Engineer: The starting design is a 75-residue minibinder against FlgB, a flagellar basal body rod protein from Alphaproteobacteria.

Target: MAILNLDVLNVYSAMARHAAESQKVSATNIAHANDPDYKAQHVEAFQDFLARAASSGAVDTGDPAFKTFETDFANSPNGNSVNLELEMFRATDAQGQHEMALSVYTKSLDLLRTAIGRKG

Starting design: SLEKDIQEALEKIRKEVEEAKKIKDEILRRKAANDALAFSPILQSEIANKKGLSKQETLKVIYILFKAFMDFHNN

Modelled complex:
């Protein structure tokens, strides 16, 4: 009966979690935009996480942990590396990715429910 | 074969995304692209279940199809 594969469902759930983490990281960077010597952080691209998961059985797609990186060059005299315009763009992009992941996930379930709903 | 099934899935996704790109209104285009991609997890599951793929093989299929989507979305 179940048409959707659990490993597939876990990947799309992980995609939504990745987008949420990206939004959190950008918000944190923006909150520290005036802190001396603060270095902005970035979440690895989701496709890089997925490539790691595809190559290693140790990666848990059902409870994912995403890598983060620092930018180490300063955008201001105080040593802070936050670029507010870039962080705002990243936050907006992550919001779009979150909407996409949730929409794809819920629409897939709706399509399956419609396909099997009358037959039991 | 697995290669044939992946190529068929890629072509289905490509066609749906290309149709969505023709929409000029950004909100409607994004909605259409998401609707087109809702078939992706179904196609991925059909391949994985039909071929009895392991987790690692399933993730490789998903990676291939997801990468194609991200390339289309960013263009």
């Amino acid at each position: 009966m179940a048409i959707l594969n659990l490993d597939v469902l876990n990947v799309y759930s992980a995609m939504a979690r990745h987008a949420a983490e990206s939004q959190k990281v950008s918000a944190t960077n923006i909150a520290h935009a005036n802190d001396p010597d603060y270095k902005a952080q970035h979440v690895e691209a989701f496709q890089d996480f997925l490539a790691r998961a595809a190559s290693s059985g140790a990666v848990d797609t059902g409870d994912p942990a995403f890598k983060t990186f620092e930018t180490d060059f300063a955008n201001s005299p105080n040593g802070n590396s936050v670029n507010l315009e870039l962080e705002m763009f990243r936050a907006t992009d992550a919001q779009g990715q979150h909407e996409m992941a949730l929409s794809v996930y819920t629409k897939s379930l709706d399509l399956l429910r419609t396909a099997i709903g009358r037959k039991g | 074969s697995l290669e044939k099934d992946i190529q068929e899935a890629l072509e289905k996704i490509r066609k749906e995304v290309e149709e969505a790109k023709k929409i000029k209104d950004e909100i409607l285009r994004r909605k259409a692209a998401n609707d087109a991609l809702a078939f992706s997890p179904i196609l991925q599951s059909e391949i994985a279940n039909k071929k009895g793929l392991s987790k690692q093989e399933t993730l490789k299929v998903i990676y291939i199809l997801f990468k194609a989507f991200m390339d289309f979305h960013n263009n």

How does it sit?

Analyst: Its helix 2 lies against target Tyr12, Met100, Val104 and Leu111, while helix 3 covers target Val8, Val11, Met15 and the stretch from Phe46 to Ala54. All structures here are predicted, and every binding verdict is computed from them rather than measured. Each candidate is compared with the reference, the best design so far.

Engineer: Binder Ala38 touches target Lys107, and binder Phe69 has no steady partner. Would A38D+F69V be an upgrade?

Analyst: No, a large predicted downgrade, with no reliable placement on the target. Burying a charge at position 38 may be costly, but either swap could be responsible.

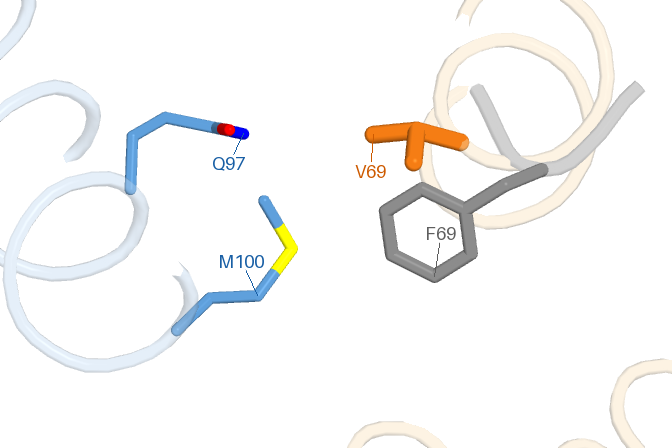
F69V overlaid on the reference pose near target Gln97 and Met100, with the old side chain gray, the new one orange and target residues blue. Each close-up shows one of several predicted models, with close polar atoms joined by dashes; the text goes by what most predictions agree on, which may be fewer bonds.

Engineer: Binder Leu37 meets target Val104, and binder Ile62 meets target Val8 and Val11. Does L37V+I62L weaken or strengthen binding?

Analyst: It greatly weakens predicted binding and leaves the pose uncertain. Both swaps stay hydrophobic, which suggests that shape matters too.

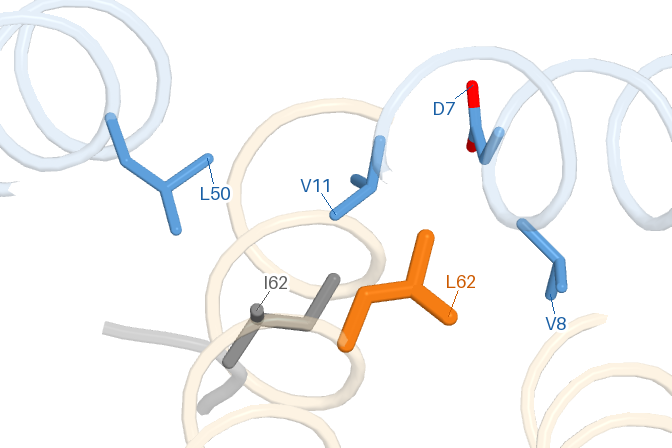
I62L beside target Asp7, Val8, Val11 and Leu50.

Engineer: Binder Asn49 hydrogen-bonds to target Asn5 and the Ile3 backbone. Is L37F+N49H, which also replaces the leucine on target Val104, less sticky?

Analyst: Yes, it is predicted to be less sticky. No dependable pose shows why, though histidine may fail to reproduce those hydrogen bonds.

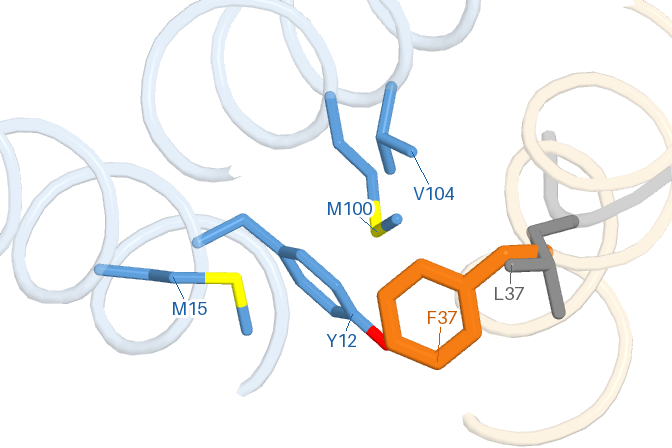
L37F among target Tyr12, Met15, Met100 and Val104.

Engineer: True or false: A38V+I62V, altering the contacts with target Lys107, Val8 and Val11, binds less well than the reference.

Analyst: True, modelled binding falls, and the contacts are unclear. Branched valine may suit helix 2 poorly, or leave a gap at position 62.

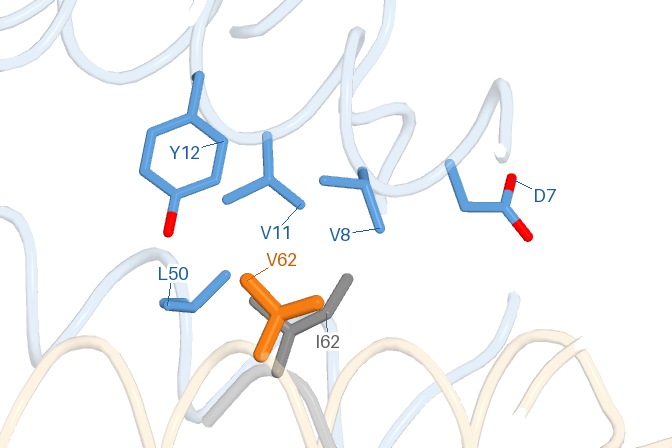
I62V near target Val8, Val11, Tyr12 and Leu50.

Engineer: Binder Pro41 touches target Tyr12, Val104 and Ser108, while binder Phe66 nestles among target Met15, Phe46, Gln47 and Leu50. Suppose someone swaps in P41D+F66Y. Is that an upgrade?

Analyst: No, a steep computed downgrade, without a trustworthy pose. Both swaps bring polar groups to largely hydrophobic surfaces, where shedding water is probably costly.

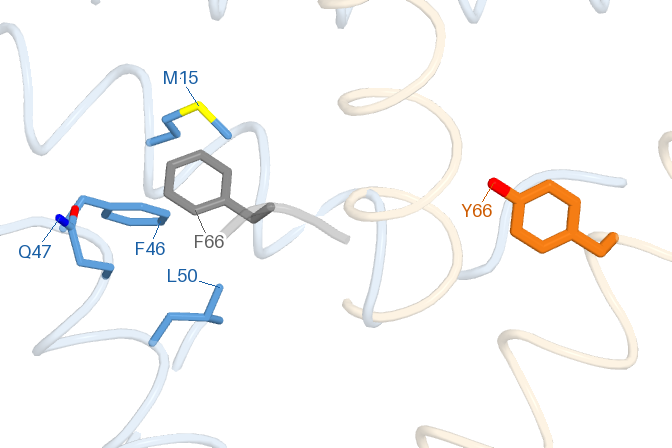
F66Y overlaid on the reference pose by target Met15, Phe46, Gln47 and Leu50.

Engineer: Binder Ser45 touches target Leu4 and hydrogen-bonds to the target's Asn5 backbone. Does S45Q+I62V, which also trims the isoleucine on target Val8 and Val11, weaken or strengthen binding?

Analyst: Predicted binding weakens sharply. The arrangement is unresolved, but glutamine may be too long to replace serine's hydrogen bond.

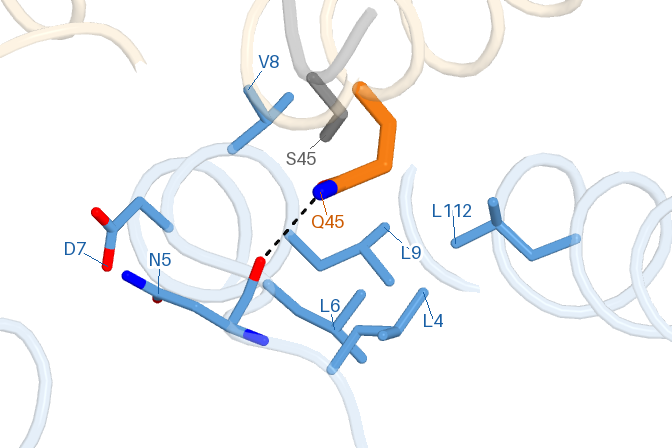
S45Q beside target Leu4, Asn5 and Val8.

Engineer: Binder Lys60 rests on target Ala54. With S45F+K60L, which replaces that same serine, is the binder less sticky?

Analyst: Yes, less sticky in the prediction, with no settled pose. Phenylalanine lacks serine's hydrogen-bonding hydroxyl, which may contribute.

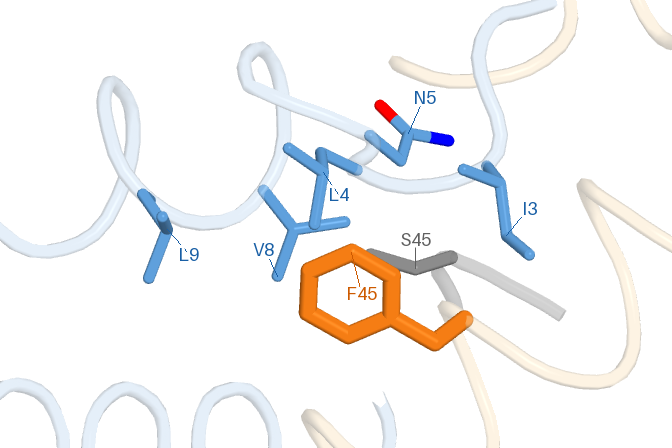
S45F near target Ile3, Leu4 and Asn5.

Engineer: True or false: A38V+F69V, changing the alanine on target Lys107 and the binder's unengaged phenylalanine, binds less well.

Analyst: True, expected binding drops, and the placement is uncertain. The loss is milder than with A38D+F69V, so position 38 apparently tolerates valine better than aspartate.

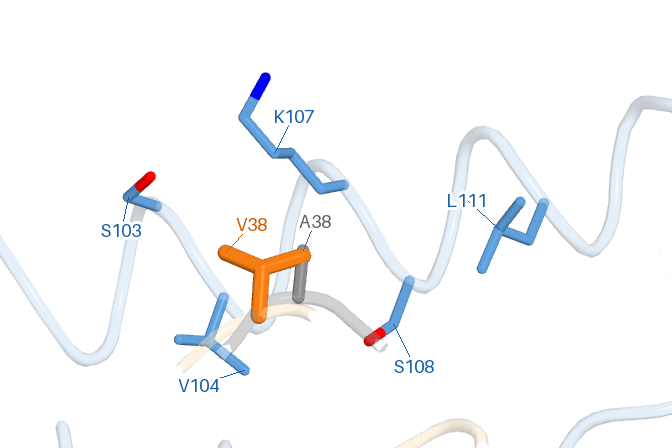
A38V beside target Ser103, Val104, Lys107 and Leu111.

Engineer: Suppose L37F+F66N replaces the leucine on target Val104 and the ring between target Met15 and Leu50. Is that an upgrade?

Analyst: Yes, a large predicted upgrade, and it becomes the reference. Binder Phe37 spans target Tyr12, Met15, Met100 and Val104, and binder Asn66 hydrogen-bonds to target Tyr12, while binder Pro41 loses target Ser108. The new ring plausibly helps by bridging two target helices, though L37F+N49H shows that it guarantees no gain.

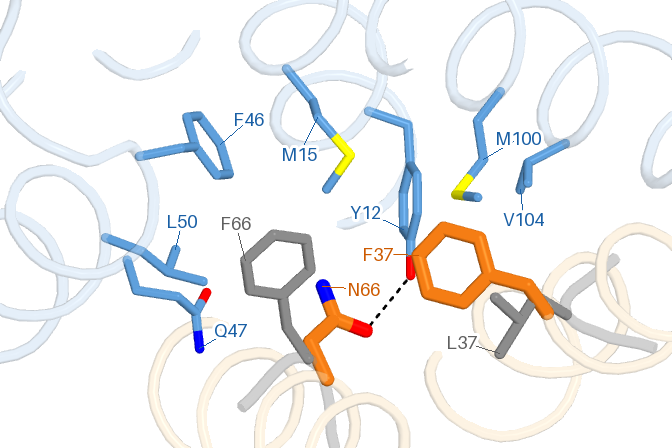
F66N and L37F among target Tyr12, Met15, Phe46, Leu50, Met100 and Val104.

Engineer: Binder Gln44 touches target Val8 and hydrogen-bonds to target Tyr12. Does F37W+Q44P, which also enlarges that bridging ring, weaken or strengthen binding?

Analyst: It weakens modelled binding severely. Binder Trp37 keeps only target Met100, and binder Pro44 only target Val8. Both lose target Tyr12, and proline probably distorts helix 2.

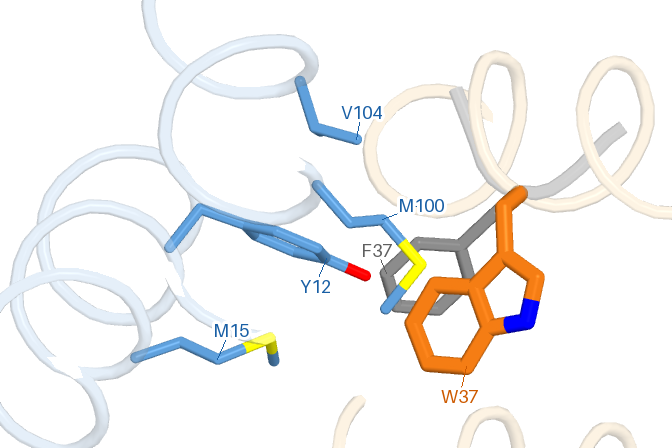
F37W near target Tyr12, Met15, Met100 and Val104.

Engineer: Binder Tyr63 lies on target Leu50 and Ala51, and binder Asn66 bonds to target Tyr12. Is Y63L+N66I less sticky?

Analyst: Yes, far less by prediction, with no credible pose. Losing both a broad aromatic face and a hydrogen bond may loosen helix 3's hold.

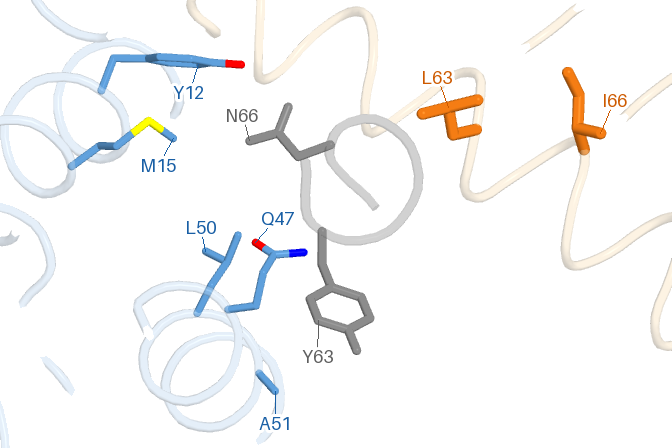
N66I and Y63L overlaid on the reference pose near target Tyr12, Met15, Leu50 and Ala51.

Engineer: Binder Leu10, in helix 1, has no steady target contact. True or false: L10I+N66F, also giving up asparagine's bond to target Tyr12, binds less well.

Analyst: False, it is predicted to bind better and becomes the reference. Binder Phe66 regains target Met15, Phe46, Gln47 and Leu50, while binder Lys60 and Ile62 pick up target Ala54 and Leu50, respectively. Binder Ile10 stays unengaged, so the restored ring is the likelier cause, though it isn't isolated.

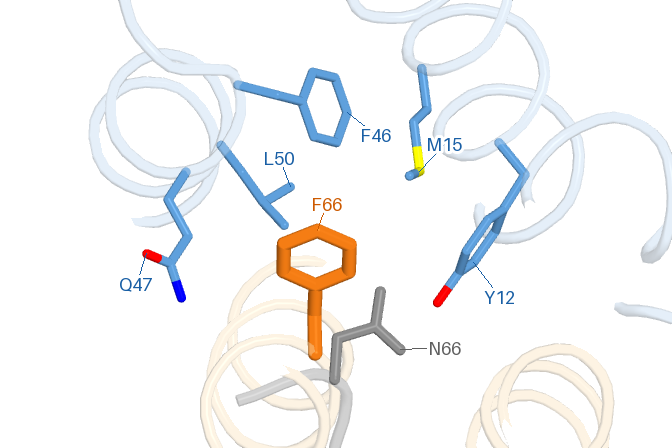
N66F among target Tyr12, Met15, Phe46, Gln47 and Leu50.

Engineer: Binder Lys67 grazes target Gln47, and binder Phe37 still bridges target Tyr12 and Val104. Would F37Y+K67R be an upgrade?

Analyst: No, a major predicted downgrade. The new contacts are unclear, but tyrosine's hydroxyl may lack room or a partner in that hydrophobic patch.

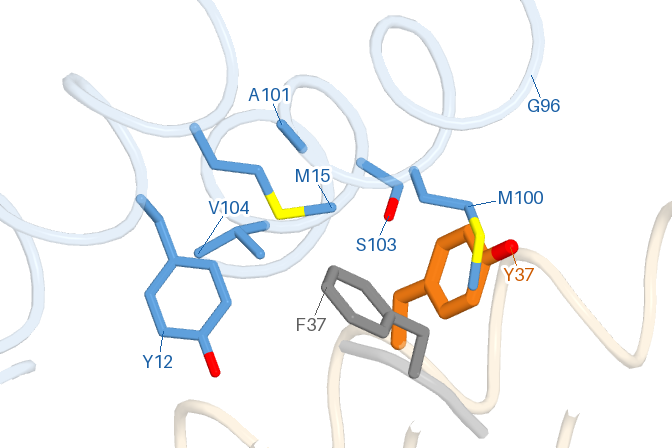
F37Y overlaid on the reference pose by target Tyr12, Met15, Met100 and Val104.

Engineer: Binder Pro41 touches target Tyr12 and Val104, and binder Lys60 touches target Ala54. Does P41A+K60Q weaken or strengthen binding?

Analyst: It strengthens predicted binding, and both swaps carry forward with their partners unchanged. Binder Asn34 and Ala38 gain target Ser103, and binder Asn49 bonds to the target's Ala2 backbone, although binder Asp35 loses a salt bridge to target Lys107. Alanine restores the backbone hydrogen-bond donor that proline lacks, perhaps letting helix 2 settle better.

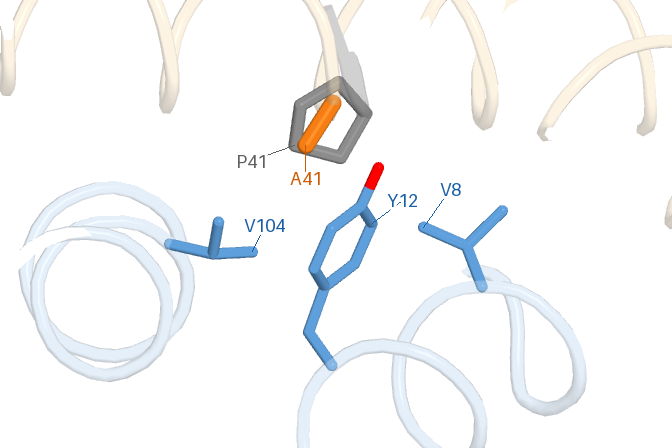
P41A beside target Val8, Tyr12 and Val104.

Engineer: Binder Arg30 only brushes target Glu99. With R30N+F37W, enlarging the ring between target Tyr12 and Val104, is the binder less sticky?

Analyst: Yes, it is computed to be less sticky. Binder Asn30 has no steady partner, and binder Trp37 bonds to the target's Met100 backbone but loses target Val104. The salt bridge returns, yet binder Ala38, Phe66 and His73 lose target Ser103, Tyr12 and Met100, respectively. The bulkier ring may be displacing its neighbours.

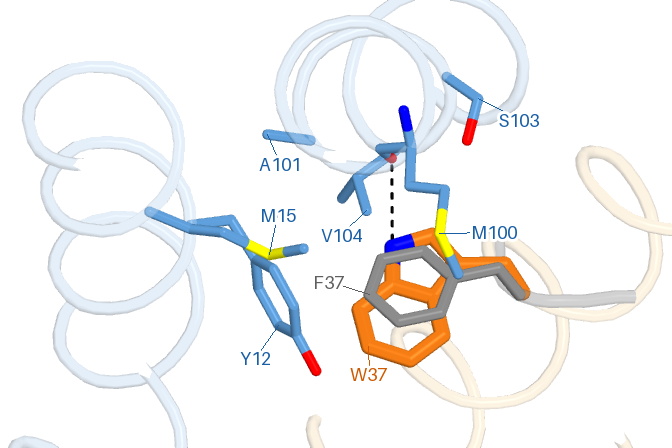
F37W among target Tyr12, Met15, Met100, Ser103 and Val104.

Engineer: Binder Ala41 faces target Tyr12 and Val104, and binder Phe66 now touches target Tyr12 along with its earlier partners. True or false: A41L+F66V binds less well.

Analyst: True, much less well in the prediction, which gives no firm pose. Leucine may crowd a tight spot while valine underfills a roomy one.

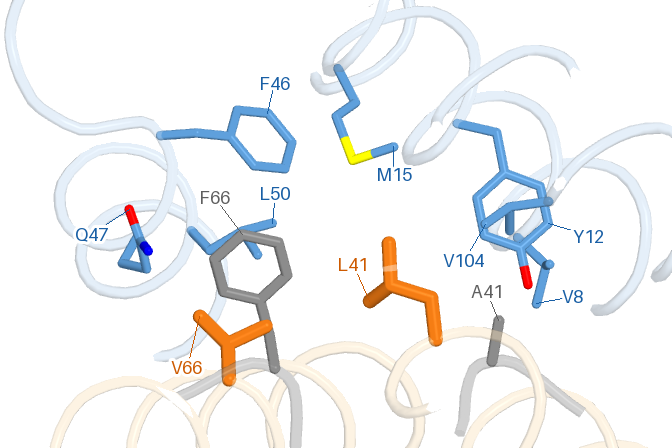
F66V and A41L near target Tyr12, Met15, Phe46, Leu50 and Val104.

Engineer: Binder Gln44 hydrogen-bonds to target Tyr12, and binder Phe69 now leans on target Met100. Would Q44K+F69W be an upgrade?

Analyst: No, a large modelled downgrade, with the geometry in doubt. Lysine's side chain cannot accept a hydrogen bond as glutamine's can, and tryptophan may be too bulky.

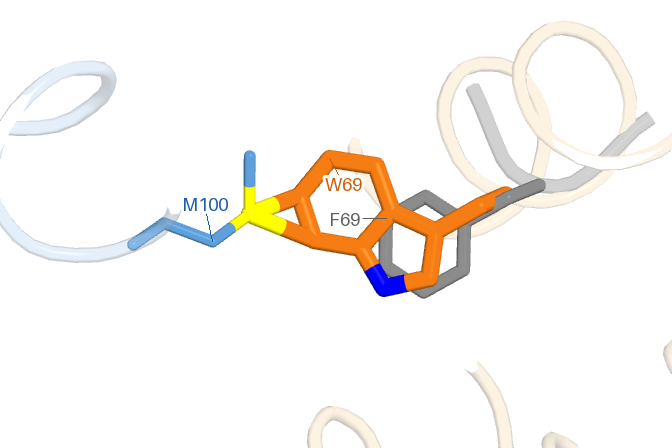
F69W beside target Met100.

Engineer: Binder Ile42 touches target Leu111, and binder His73 touches target Met100. Does I42V+H73S weaken or strengthen binding?

Analyst: Neither, predicted binding is about steady, so the reference stays. Binder Val42 shifts to target Leu4 and Lys107, binder Ser73 has no steady partner, and binder Asn49 loses its bond to target Ala2. The new packing may offset those losses.

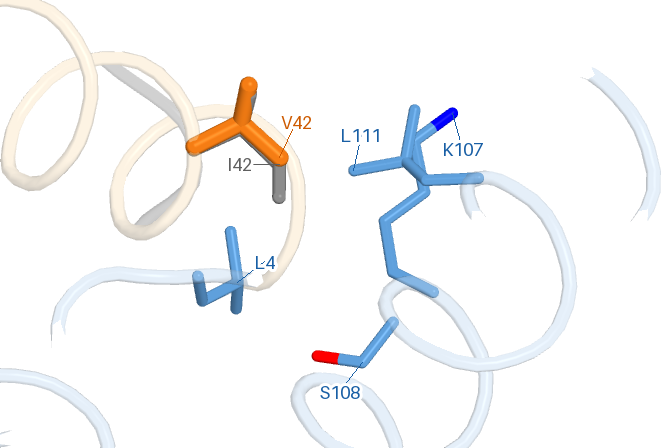
I42V among target Leu4, Lys107, Ser108 and Leu111.

Engineer: Which design is best overall?

Analyst: The one carrying L10I+L37F+P41A+K60Q, which has a confidently modelled interface and far better predicted binding than the start.

Final design: SLEKDIQEAIEKIRKEVEEAKKIKDEILRRKAANDAFAFSAILQSEIANKKGLSKQETLQVIYILFKAFMDFHNN

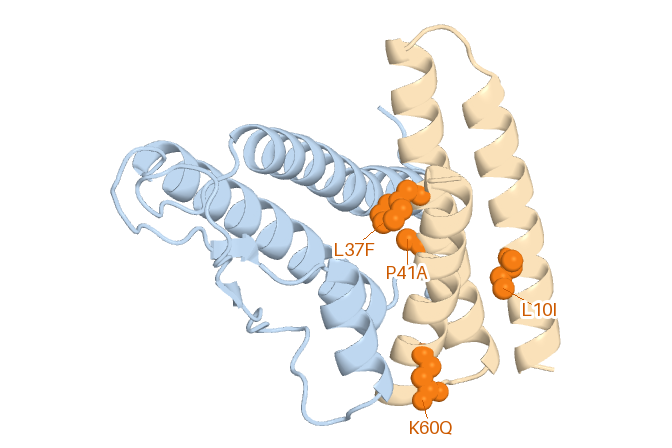
The whole final complex, with the target pale blue, the binder pale orange and side chains that differ from the start as orange spheres.

Engineer: What does this target want from a binder?

Analyst: The predictions favor phenylalanine at binder positions 37 and 66. Both rings meet target Tyr12 and Met15, with the first reaching target Met100 and Val104 and the second target Phe46 and Leu50. Binder Ile62 and Tyr63 extend that hydrophobic face, and small residues appear to suit binder positions 38, 41 and 45. Binder Gln44 and Asn49 supply neutral amides for hydrogen bonds to target Tyr12 and Asn5, while binder positions 42 and 73 seem more forgiving.

Because the swaps come in pairs, these preferences are inferences. On the binder, the predictions favor avoiding valine, tyrosine or tryptophan at 37, charge or bulk at 38 and 41, proline or lysine at 44, and large side chains at 45.